The binder covers a mixed helix-and-strand face of its target, the N-terminal domain of a type I restriction enzyme HsdR protein from Ornithobacterium rhinotracheale. The helix brings polar side chains and a few greasy ones; the strands bring aromatics, an acid and exposed backbone. The binder is an antibody Fv, one heavy and one light variable domain.

Every structure and every binding effect described here is computed, not measured.

Target: MLTPEEWVRQHVLQFLVRSLNYRPESIGTEIPVKINGLPQRADCIVYQKAQPFILCECKKPEVKITQKTMNQILRYNQEICAPWIYLTNGIQHIVAQWHDGEIQFQPFLPENSI

Starting parent: VH: QVQLQQSGPELVKPGASVKISCKASGYTFTSNKMNWVKQRPGQGLEWIGRINPKSGRTNYSEKFKGKATLTADKSSSTAYMHLSSLTSVDSAVYFCARKGGDDDYDLDLAYWGQGTSVTVSS VL: DILLTQSPAILSVSPGERVSLSCRASQSVQFLLHWYQQRTNGSPRPLIKYADELDSGIPSRFSGSGSGTDFTLNINSVESEDIADYFCQQSYNLPYTFGAGTKLELK

Backbone model:
């Protein structure tokens, strides 16, 4: 039985593969990360040319996406350095791109170009 | 405790330029970007641009490219806006504003200067 | 540029009434929509940040709601001190943009 968060994560993985054409072998899940010395896990990282490309964070549907939630994934990305960010609870979908050290919100994730 | 103190009113002739200052106190000046906003009498607010005082990097609204130049002086904790080639549409109150919260990624405009009135008259 | 359309332009009400001010965005700004109060000759005063978060020191009669493109500022019992202009602002993307405002008047 899938938890609500795992259900969201599975739908995100399916979307990345089926809709955006990312290869399953280029997607890591539950990736260990250290934030200020504390162990954490990134939900999902899409790799491109062996480098982090999209950092995905999945929340369960009853968790509202707020600025605090956004700030958490952005802090994770200081260590991961993915150019794209995807934060979702299955209902809200926030996409952002890093460009010259600035956050730019985007309506869509990039499709796989490789 | 965060305070943004702007320079006083300016009365200038068409074609002149003006430099408005915004002195910051109560926080580490280089840790936060400074925004500038224009308000003509009886009208809404227009975002002019912002500067990162640490790097000097700027972002401008397209409408204000060539009109406004943003700079920052780390040693005096002061942001500046230079307005060039002034005309009557530049007569307005100009505000500096800083984001709220302690997080680098917060996006609200929580702290505002008192405003600087610029009047362009022939 | 993201257009924010506020309605009504002017709202006249009696003290104690509940009012709702509308802000509509030309495209989704998610929750990145903020509300300000501005009294005559004053600086913008933050009221609501991130669509529904009440700023510190703001009376509880103010509240915000909405997401995406449709946002509302509510004042559940208007007081004389609430006479002001009210602006919405999006911080979703640059350039940041503001609505034209709603002027609140008492009858």
């Amino acid at each position: 039985m899938l938890t609500p968060e795992e259900w969201v994560r599975q739908h995100v993985l399916q979307f990345l593969v089926r809709s955006l054409n990312y290869r399953p072998e280029s997607i890591g899940t539950e990736i260990p990360v250290k934030i200020n010395g504390l162990p954490q896990r990134a939900d999902c990282i899409v790799y491109q040319k062996a480098q982090p490309f999209i950092l995905c964070e999945c929340k369960k549907p009853e968790v509202k996406i707020t600025q605090k939630t956004m700030n958490q994934i952005l802090r994770y990305n200081q260590e991961i350095c993915a150019p794209w960010i995807y934060l979702t609870n299955g209902i809200q979908h926030i996409v952002a791109q890093w460009h010259d050290g600035e956050i730019q919100f985007q309506p869509f994730l990039p499709e796989n170009s490789i | 405790q965060v305070q943004l103190q702007q320079s006083g009113p300016e009365l200038v002739k068409p074609g002149a330029s003006v430099k408005i200052s915004c002195k910051a106190s109560g926080y580490t000046f280089t840790s936060n970007k400074m925004n500038w906003v224009k308000q003509r009498p009886g009208q809404g607010l227009e975002w002019i641009g912002r500067i990162n005082p640490k790097s000097g990097r700027t972002n401008y609204s397209e409408k204000f490219k060539g009109k406004a130049t943003l700079t920052a002086d780390k040693s005096s904790s002061t942001a500046y806006m230079h307005l060039s080639s002034l005309t009557s549409v530049d007569s307005a109150v100009y505000f500096c504003a800083r984001k709220g919260g302690d997080d680098d990624y917060d996006l609200d405009l929580a702290y505002w200067g008192q405003g600087t009135s610029v009047t362009v008259s022939s | 540029d993201i257009l924010l359309t506020q309605s009504p332009a002017i709202l006249s009400v009696s003290p104690g009434e509940r009012v709702s001010l509308s802000c509509r965005a030309s495209q989704s700004v998610q929750f990145l929509l903020h509300w300000y109060q501005q009294r005559t000759n004053g600086s913008p005063r933050p009221l609501i940040k991130y669509a529904d978060e009440l700023d510190s020191g703001i009376p509880s009669r103010f509240s915000g709601s909405g997401s995406g493109t449709d946002f509302t500022l509510n004042i559940n019992s208007v007081e004389s001190e609430d006479i002001a202009d009210y602006f919405c602002q999006q911080s979703y993307n640059l350039p940041y943009t503001f609505g034209a405002g709603t002027k609140l008047e008492l009858k």

Numbering runs sequentially along each chain. Binder residues are labelled heavy or light; the rest belong to the target. At the start, heavy K33 and R50 pair with the acid E102, heavy Y105 lies on L74 and W98, and the light chain covers Q67, I94 and F105.

### Heavy A110F, light D52E/N93Q

Problem: Is heavy A110F with light D52E/N93Q something I'd regret ordering, binding-wise? Heavy A110 has no steady target contact. Light D52 forms a salt bridge with K64, and the side chain of light N93 hydrogen-bonds to the backbone of F105.

Solution: Probably; predicted binding gets much worse, and the parent stays. Light E52 keeps the K64 salt bridge, but light Q93 loses its hydrogen bond, and heavy Y105 loses its own to Q67 and Q78. Those losses may explain the drop, though the three mutations can't be separated.

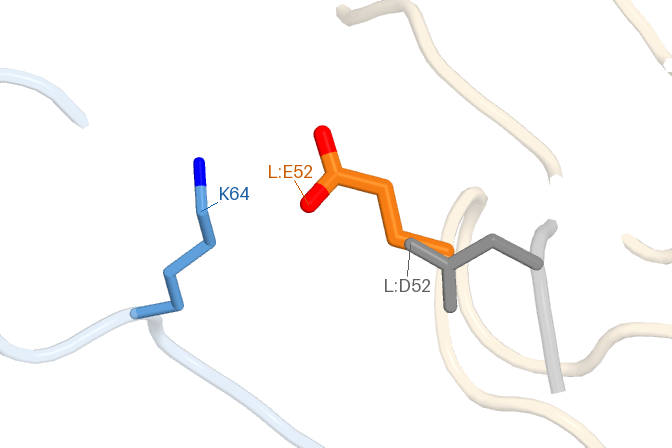
Light D52E beside target K64, with the old side chain gray, the new one orange and the target blue. Each close-up shows one of several predicted models, with close polar atoms joined by dashes; the description keeps to bonds found in a majority of the models.

### Light L32W

Problem: How does light L32W look for binding? Light L32, in CDR-L1, rests on F105 and touches little else.

Solution: Promising: binding is predicted to improve, and this mutant becomes the parent. Light W32 still covers F105, reaches M70 and I94, and hydrogen-bonds to Q67. A large aromatic side chain with a polar NH probably suits this mixed patch better than a small greasy one.

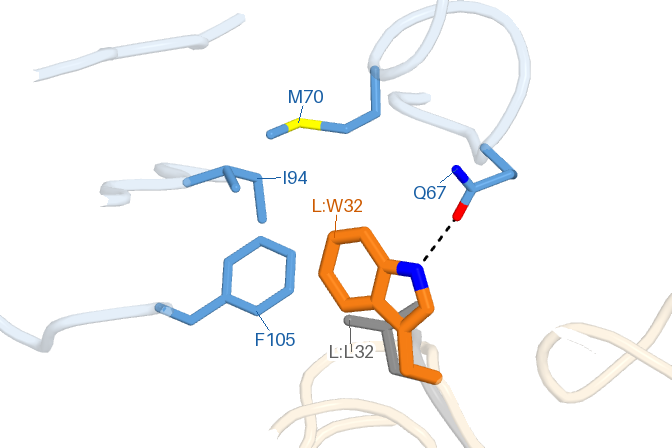
Light L32W with target Q67, M70, I94 and F105.

### Heavy D106N, light F31M/Y92F

Problem: Does heavy D106N with light F31M/Y92F leave binding unchanged? Heavy D106 hydrogen-bonds to N71, light F31 packs against I65, T66 and Q67, and light Y92 sits on F105.

Solution: No, predicted binding goes down, and by a lot; the parent stays. The model doesn't settle on a trustworthy arrangement for this mutant, so its new contacts can't be read, nor the blame assigned to one mutation.

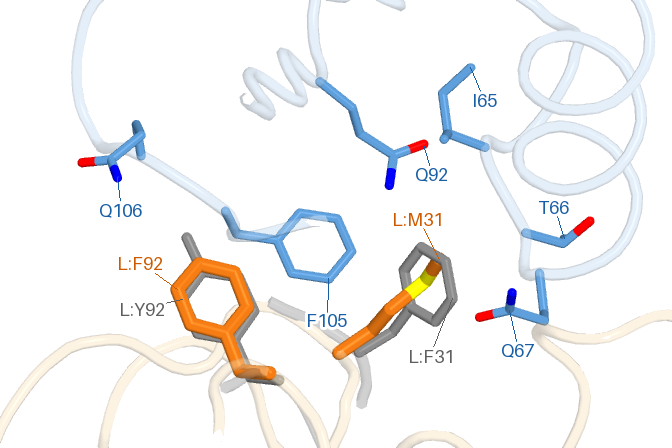
Light F31M and Y92F near target I65, T66, Q67, Q92, F105 and Q106.

### Heavy Y105F, light N93W

Problem: Does heavy Y105F with light N93W reduce the binder's affinity for the target? Heavy Y105 hydrogen-bonds to Q67 through its backbone and to Q78, and packs on L74 and Q78. Light N93 holds the backbone of F105.

Solution: No, it is predicted to raise it, and this mutant is the new parent. Heavy F105 gives up the Q78 hydrogen bond but keeps the one to Q67, and packs on L74, R75, Q78 and W98. Light W93 trades its hydrogen bond for packing on Q106 and P107. Wider aromatic packing plausibly outweighs the lost polar contacts, but the two mutations share the credit.

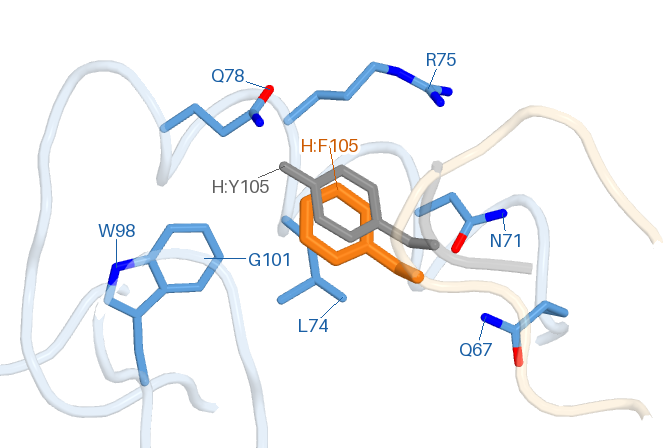
Heavy Y105F with target Q67, N71, L74, R75, Q78, W98 and G101.

### Light Y50E

Problem: Is the light Y50E variant a stronger binder? Light Y50, in CDR-L2, packs on Q67.

Solution: No, it's predicted to be a weaker binder, and the parent stays. Light E50 still touches Q67, while on the heavy chain R57 replaces K33 as the partner of E102. The contacts don't settle the matter; perhaps a charged acid simply covers Q67 less well than an aromatic ring.

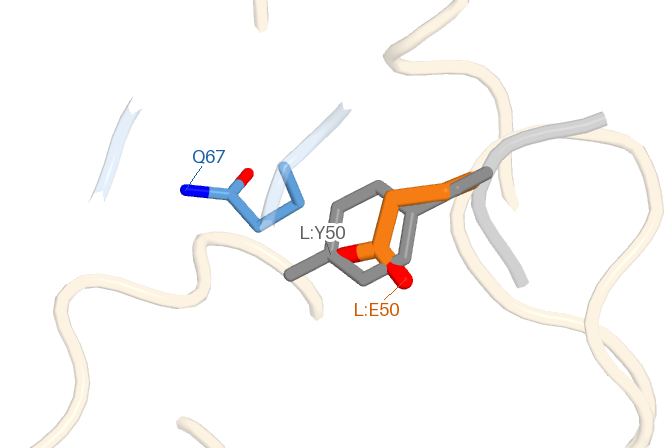
Light Y50E against target Q67.

### Light Q30N/W32Y

Problem: In the computational model, does light Q30N/W32Y tighten or loosen the complex with the target? Light Q30 hydrogen-bonds to the backbone of H93 and packs on I94. Light W32 hydrogen-bonds to Q67 and packs on M70, I94 and F105.

Solution: Neither; the modelled complex is about as strong, and the parent stays. Light N30 loses the H93 bond but keeps I94. Light Y32 keeps the Q67 hydrogen bond and F105, but lets go of M70 and I94. Light F31 now reaches I94, which may compensate in part.

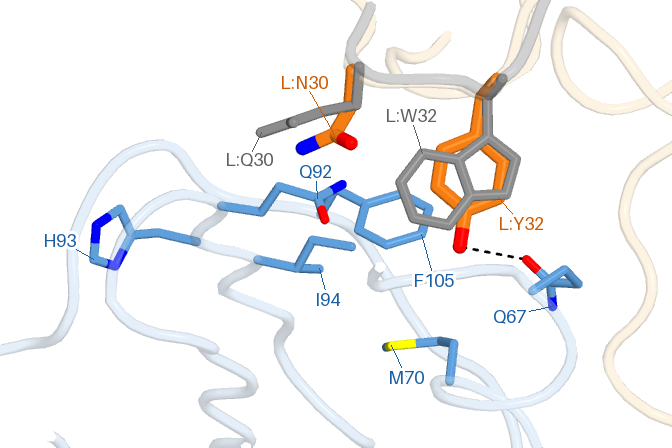
Light W32Y and Q30N with target Q67, M70, Q92, H93, I94 and F105.

### Heavy R57E/L107T, light F31Q

Problem: Is heavy R57E/L107T with light F31Q something I'd regret ordering, binding-wise? Heavy R57 packs on H99, heavy L107 on F105, and light F31 on I65, T66 and Q67.

Solution: Probably; predicted binding gets worse, and the parent stays. Heavy E57 sits near E102, another acid, where like charges should repel. Heavy T107 swaps F105 for a hydrogen bond to Q67, and light Q31 keeps only T66. No single mutation can be blamed.

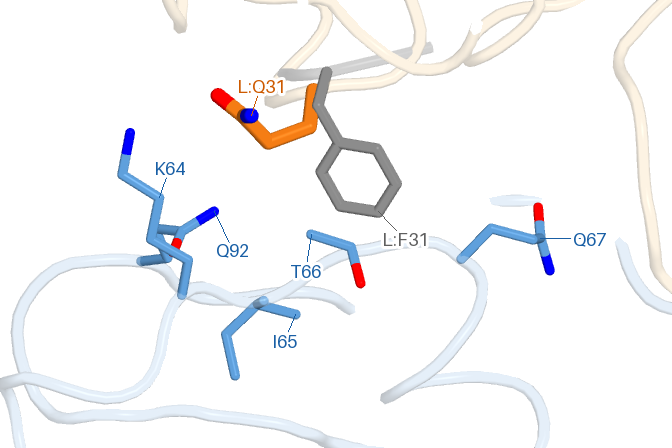
Light F31Q with target K64, I65, T66, Q67 and Q92.

### Light W32F

Problem: How does light W32F look for binding? In the parent, light W32 hydrogen-bonds to Q67 and packs on M70, I94 and F105.

Solution: Unremarkable, with predicted binding about unchanged; the parent stays. Light F32 can't make the hydrogen bond and leaves I94, yet still packs on Q67, M70 and F105. That remaining aromatic cover may be enough here.

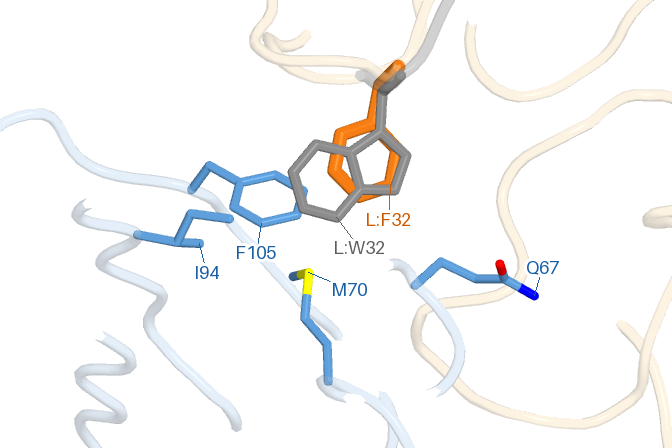
Light W32F with target Q67, M70, I94 and F105.

### Heavy K33L/S55K, light Q30N

Problem: Does heavy K33L/S55K with light Q30N leave binding unchanged? Heavy K33 pairs with E102, heavy S55 has no steady contact, and light Q30 holds the H93 backbone and I94.

Solution: Yes, about unchanged by prediction, and the parent stays. Heavy L33 can only pack on E102, but heavy R57 now forms a salt bridge there, which may cover for the lost lysine. Heavy K55 only grazes D100, and light N30 only grazes I94.

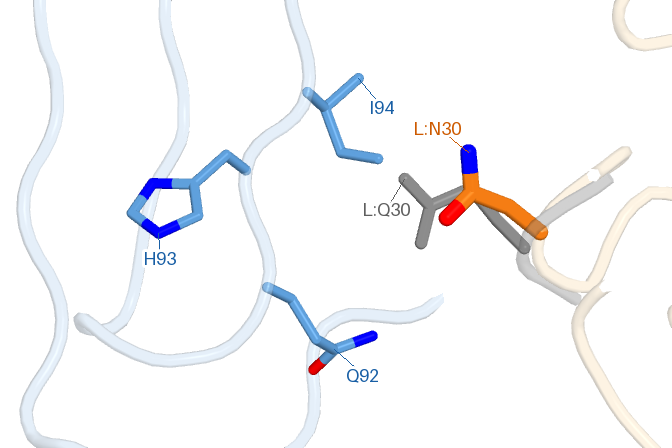
Light Q30N with target Q92, H93 and I94.

### Heavy K33L/S55K, light W32Y

Problem: Does heavy K33L/S55K with light W32Y reduce the binder's affinity for the target? The parent's heavy K33 pairs with E102, heavy S55 is idle, and light W32 covers Q67, M70, I94 and F105.

Solution: No, it is predicted to raise it, and this mutant becomes the parent. Heavy K55 now packs on D100, where opposite charges should help. Light Y32 keeps the Q67 hydrogen bond and F105, heavy R57 bonds to the H99 backbone, and heavy L33 hardly meets E102. The gain belongs to the combination.

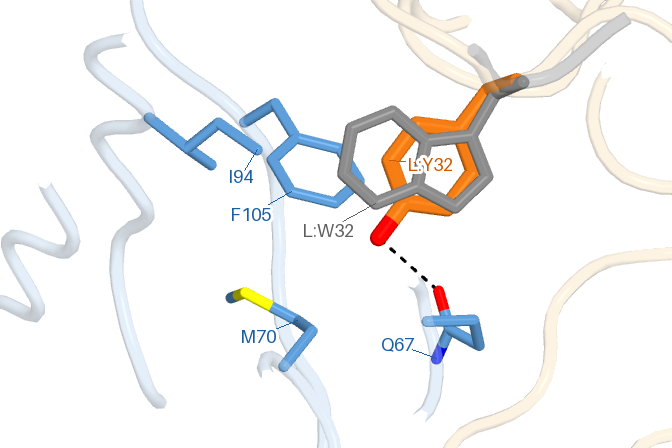
Light W32Y with target Q67, M70, I94 and F105.

### Light Y32F/W93Y

Problem: Is the light Y32F/W93Y variant a stronger binder? Light Y32 hydrogen-bonds to Q67 and packs on Q67 and F105; light W93 packs on Q106 and P107.

Solution: No, it's predicted to be a much weaker binder, and the parent stays. Light F32 keeps only F105, and light Y93 shifts to F105 and Q106, leaving P107. Heavy F105 also loses N71, R75 and W98, so the damage may spread beyond the mutated sites.

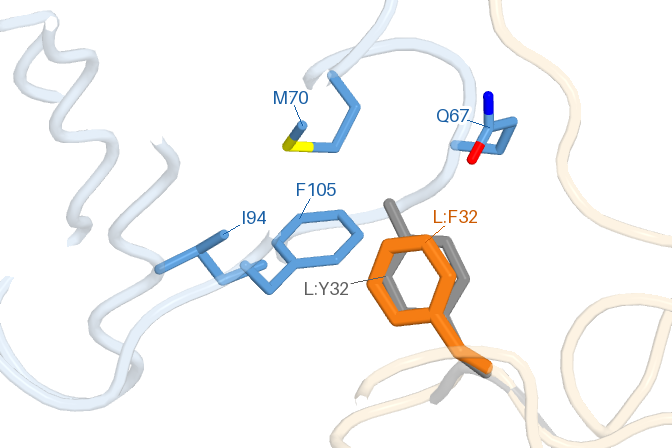
Light Y32F, from the double mutant, with target Q67, M70, I94 and F105.

### Light Y32F

Problem: In the computational model, does light Y32F alone tighten or loosen the complex with the target? The mutation removes one hydroxyl, from a tyrosine that bonds to Q67.

Solution: It loosens the modelled complex, and the parent stays. Light F32 touches F105 but no longer Q67. Unlike the phenylalanine that replaced tryptophan earlier, it has neither Q67 nor M70 to lean on, which may be why the loss shows here.

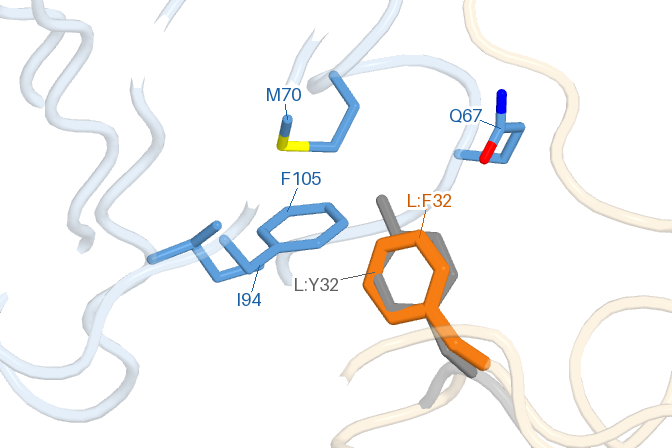
Light Y32F alone, with target Q67, M70, I94 and F105.

### Heavy K55N

Problem: Is heavy K55N something I'd regret ordering, binding-wise? Heavy K55, in CDR-H2, packs on D100.

Solution: Not really; predicted binding is about unchanged, and the parent stays. Heavy N55 just brushes D100 and E102, and heavy R57 loses its bond to the H99 backbone. The lysine's contact probably contributes little by itself.

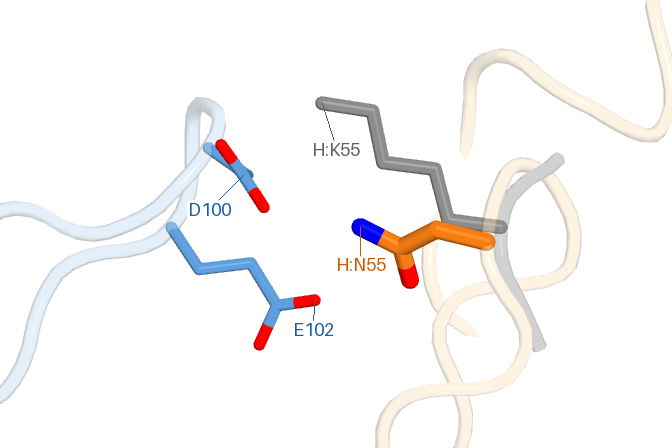
Heavy K55N with target D100 and E102.

### Heavy K55Y, light Q30N/Y32F

Problem: How does heavy K55Y with light Q30N/Y32F look for binding? Heavy K55 packs on D100, light Q30 holds the H93 backbone and I94, and light Y32 bonds to Q67.

Solution: Poor; predicted binding deteriorates, and the parent stays. Heavy Y55 still packs on D100, and light N30 finds Q92 and keeps I94. Light F32 again loses Q67, the likeliest cause, since that mutation alone also weakens predicted binding.

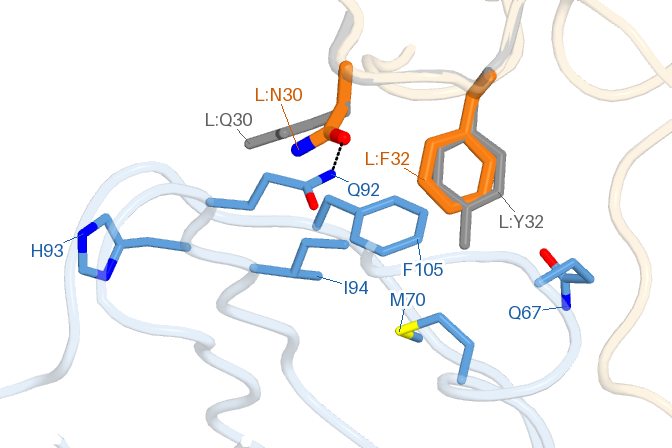
Light Y32F and Q30N with target Q67, M70, Q92, H93, I94 and F105.

### What this target wants

The best design is the heavy K33L/S55K, light W32Y mutant. Against the starting antibody it carries heavy K33L/S55K/Y105F and light L32Y/N93W, and its predicted binding is far better.

Final design: VH: QVQLQQSGPELVKPGASVKISCKASGYTFTSNLMNWVKQRPGQGLEWIGRINPKKGRTNYSEKFKGKATLTADKSSSTAYMHLSSLTSVDSAVYFCARKGGDDDFDLDLAYWGQGTSVTVSS VL: DILLTQSPAILSVSPGERVSLSCRASQSVQFYLHWYQQRTNGSPRPLIKYADELDSGIPSRFSGSGSGTDFTLNINSVESEDIADYFCQQSYWLPYTFGAGTKLELK

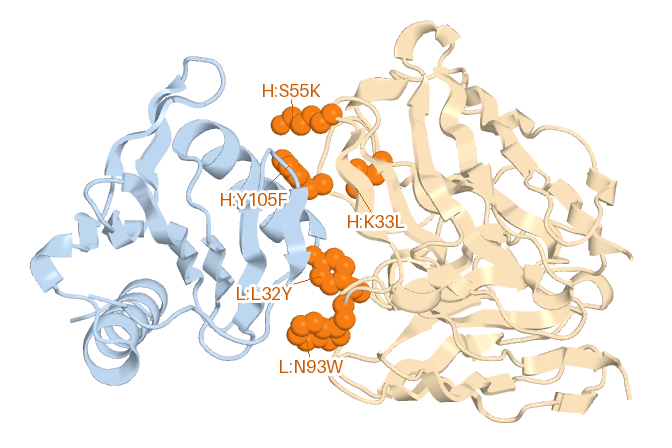
The whole final complex, target pale blue and binder pale orange, with side chains that differ from the start as orange spheres.

The predictions favor an aromatic side chain at light 32, over Q67 and F105. Tryptophan and tyrosine both serve; phenylalanine is tolerated in one parent and costly in the later one, so a group that can hydrogen-bond to Q67 is the safer choice. They also favor aromatics at heavy 105, against L74 and W98, and at light 93, against Q106 and P107, though those two arrived together. Keep light Y50 over Q67; an acid there is predicted to hurt.

Keep light F31 and heavy L107 greasy and heavy R57 basic near E102, with some doubt, since their replacements were only tried in groups. Heavy 33 needn't be a lysine while heavy R57 stays close by. Heavy 55, facing D100, and light 30, beside I94, look forgiving. Above all, avoid stripping polar reach from light Y32 or placing acids near E102.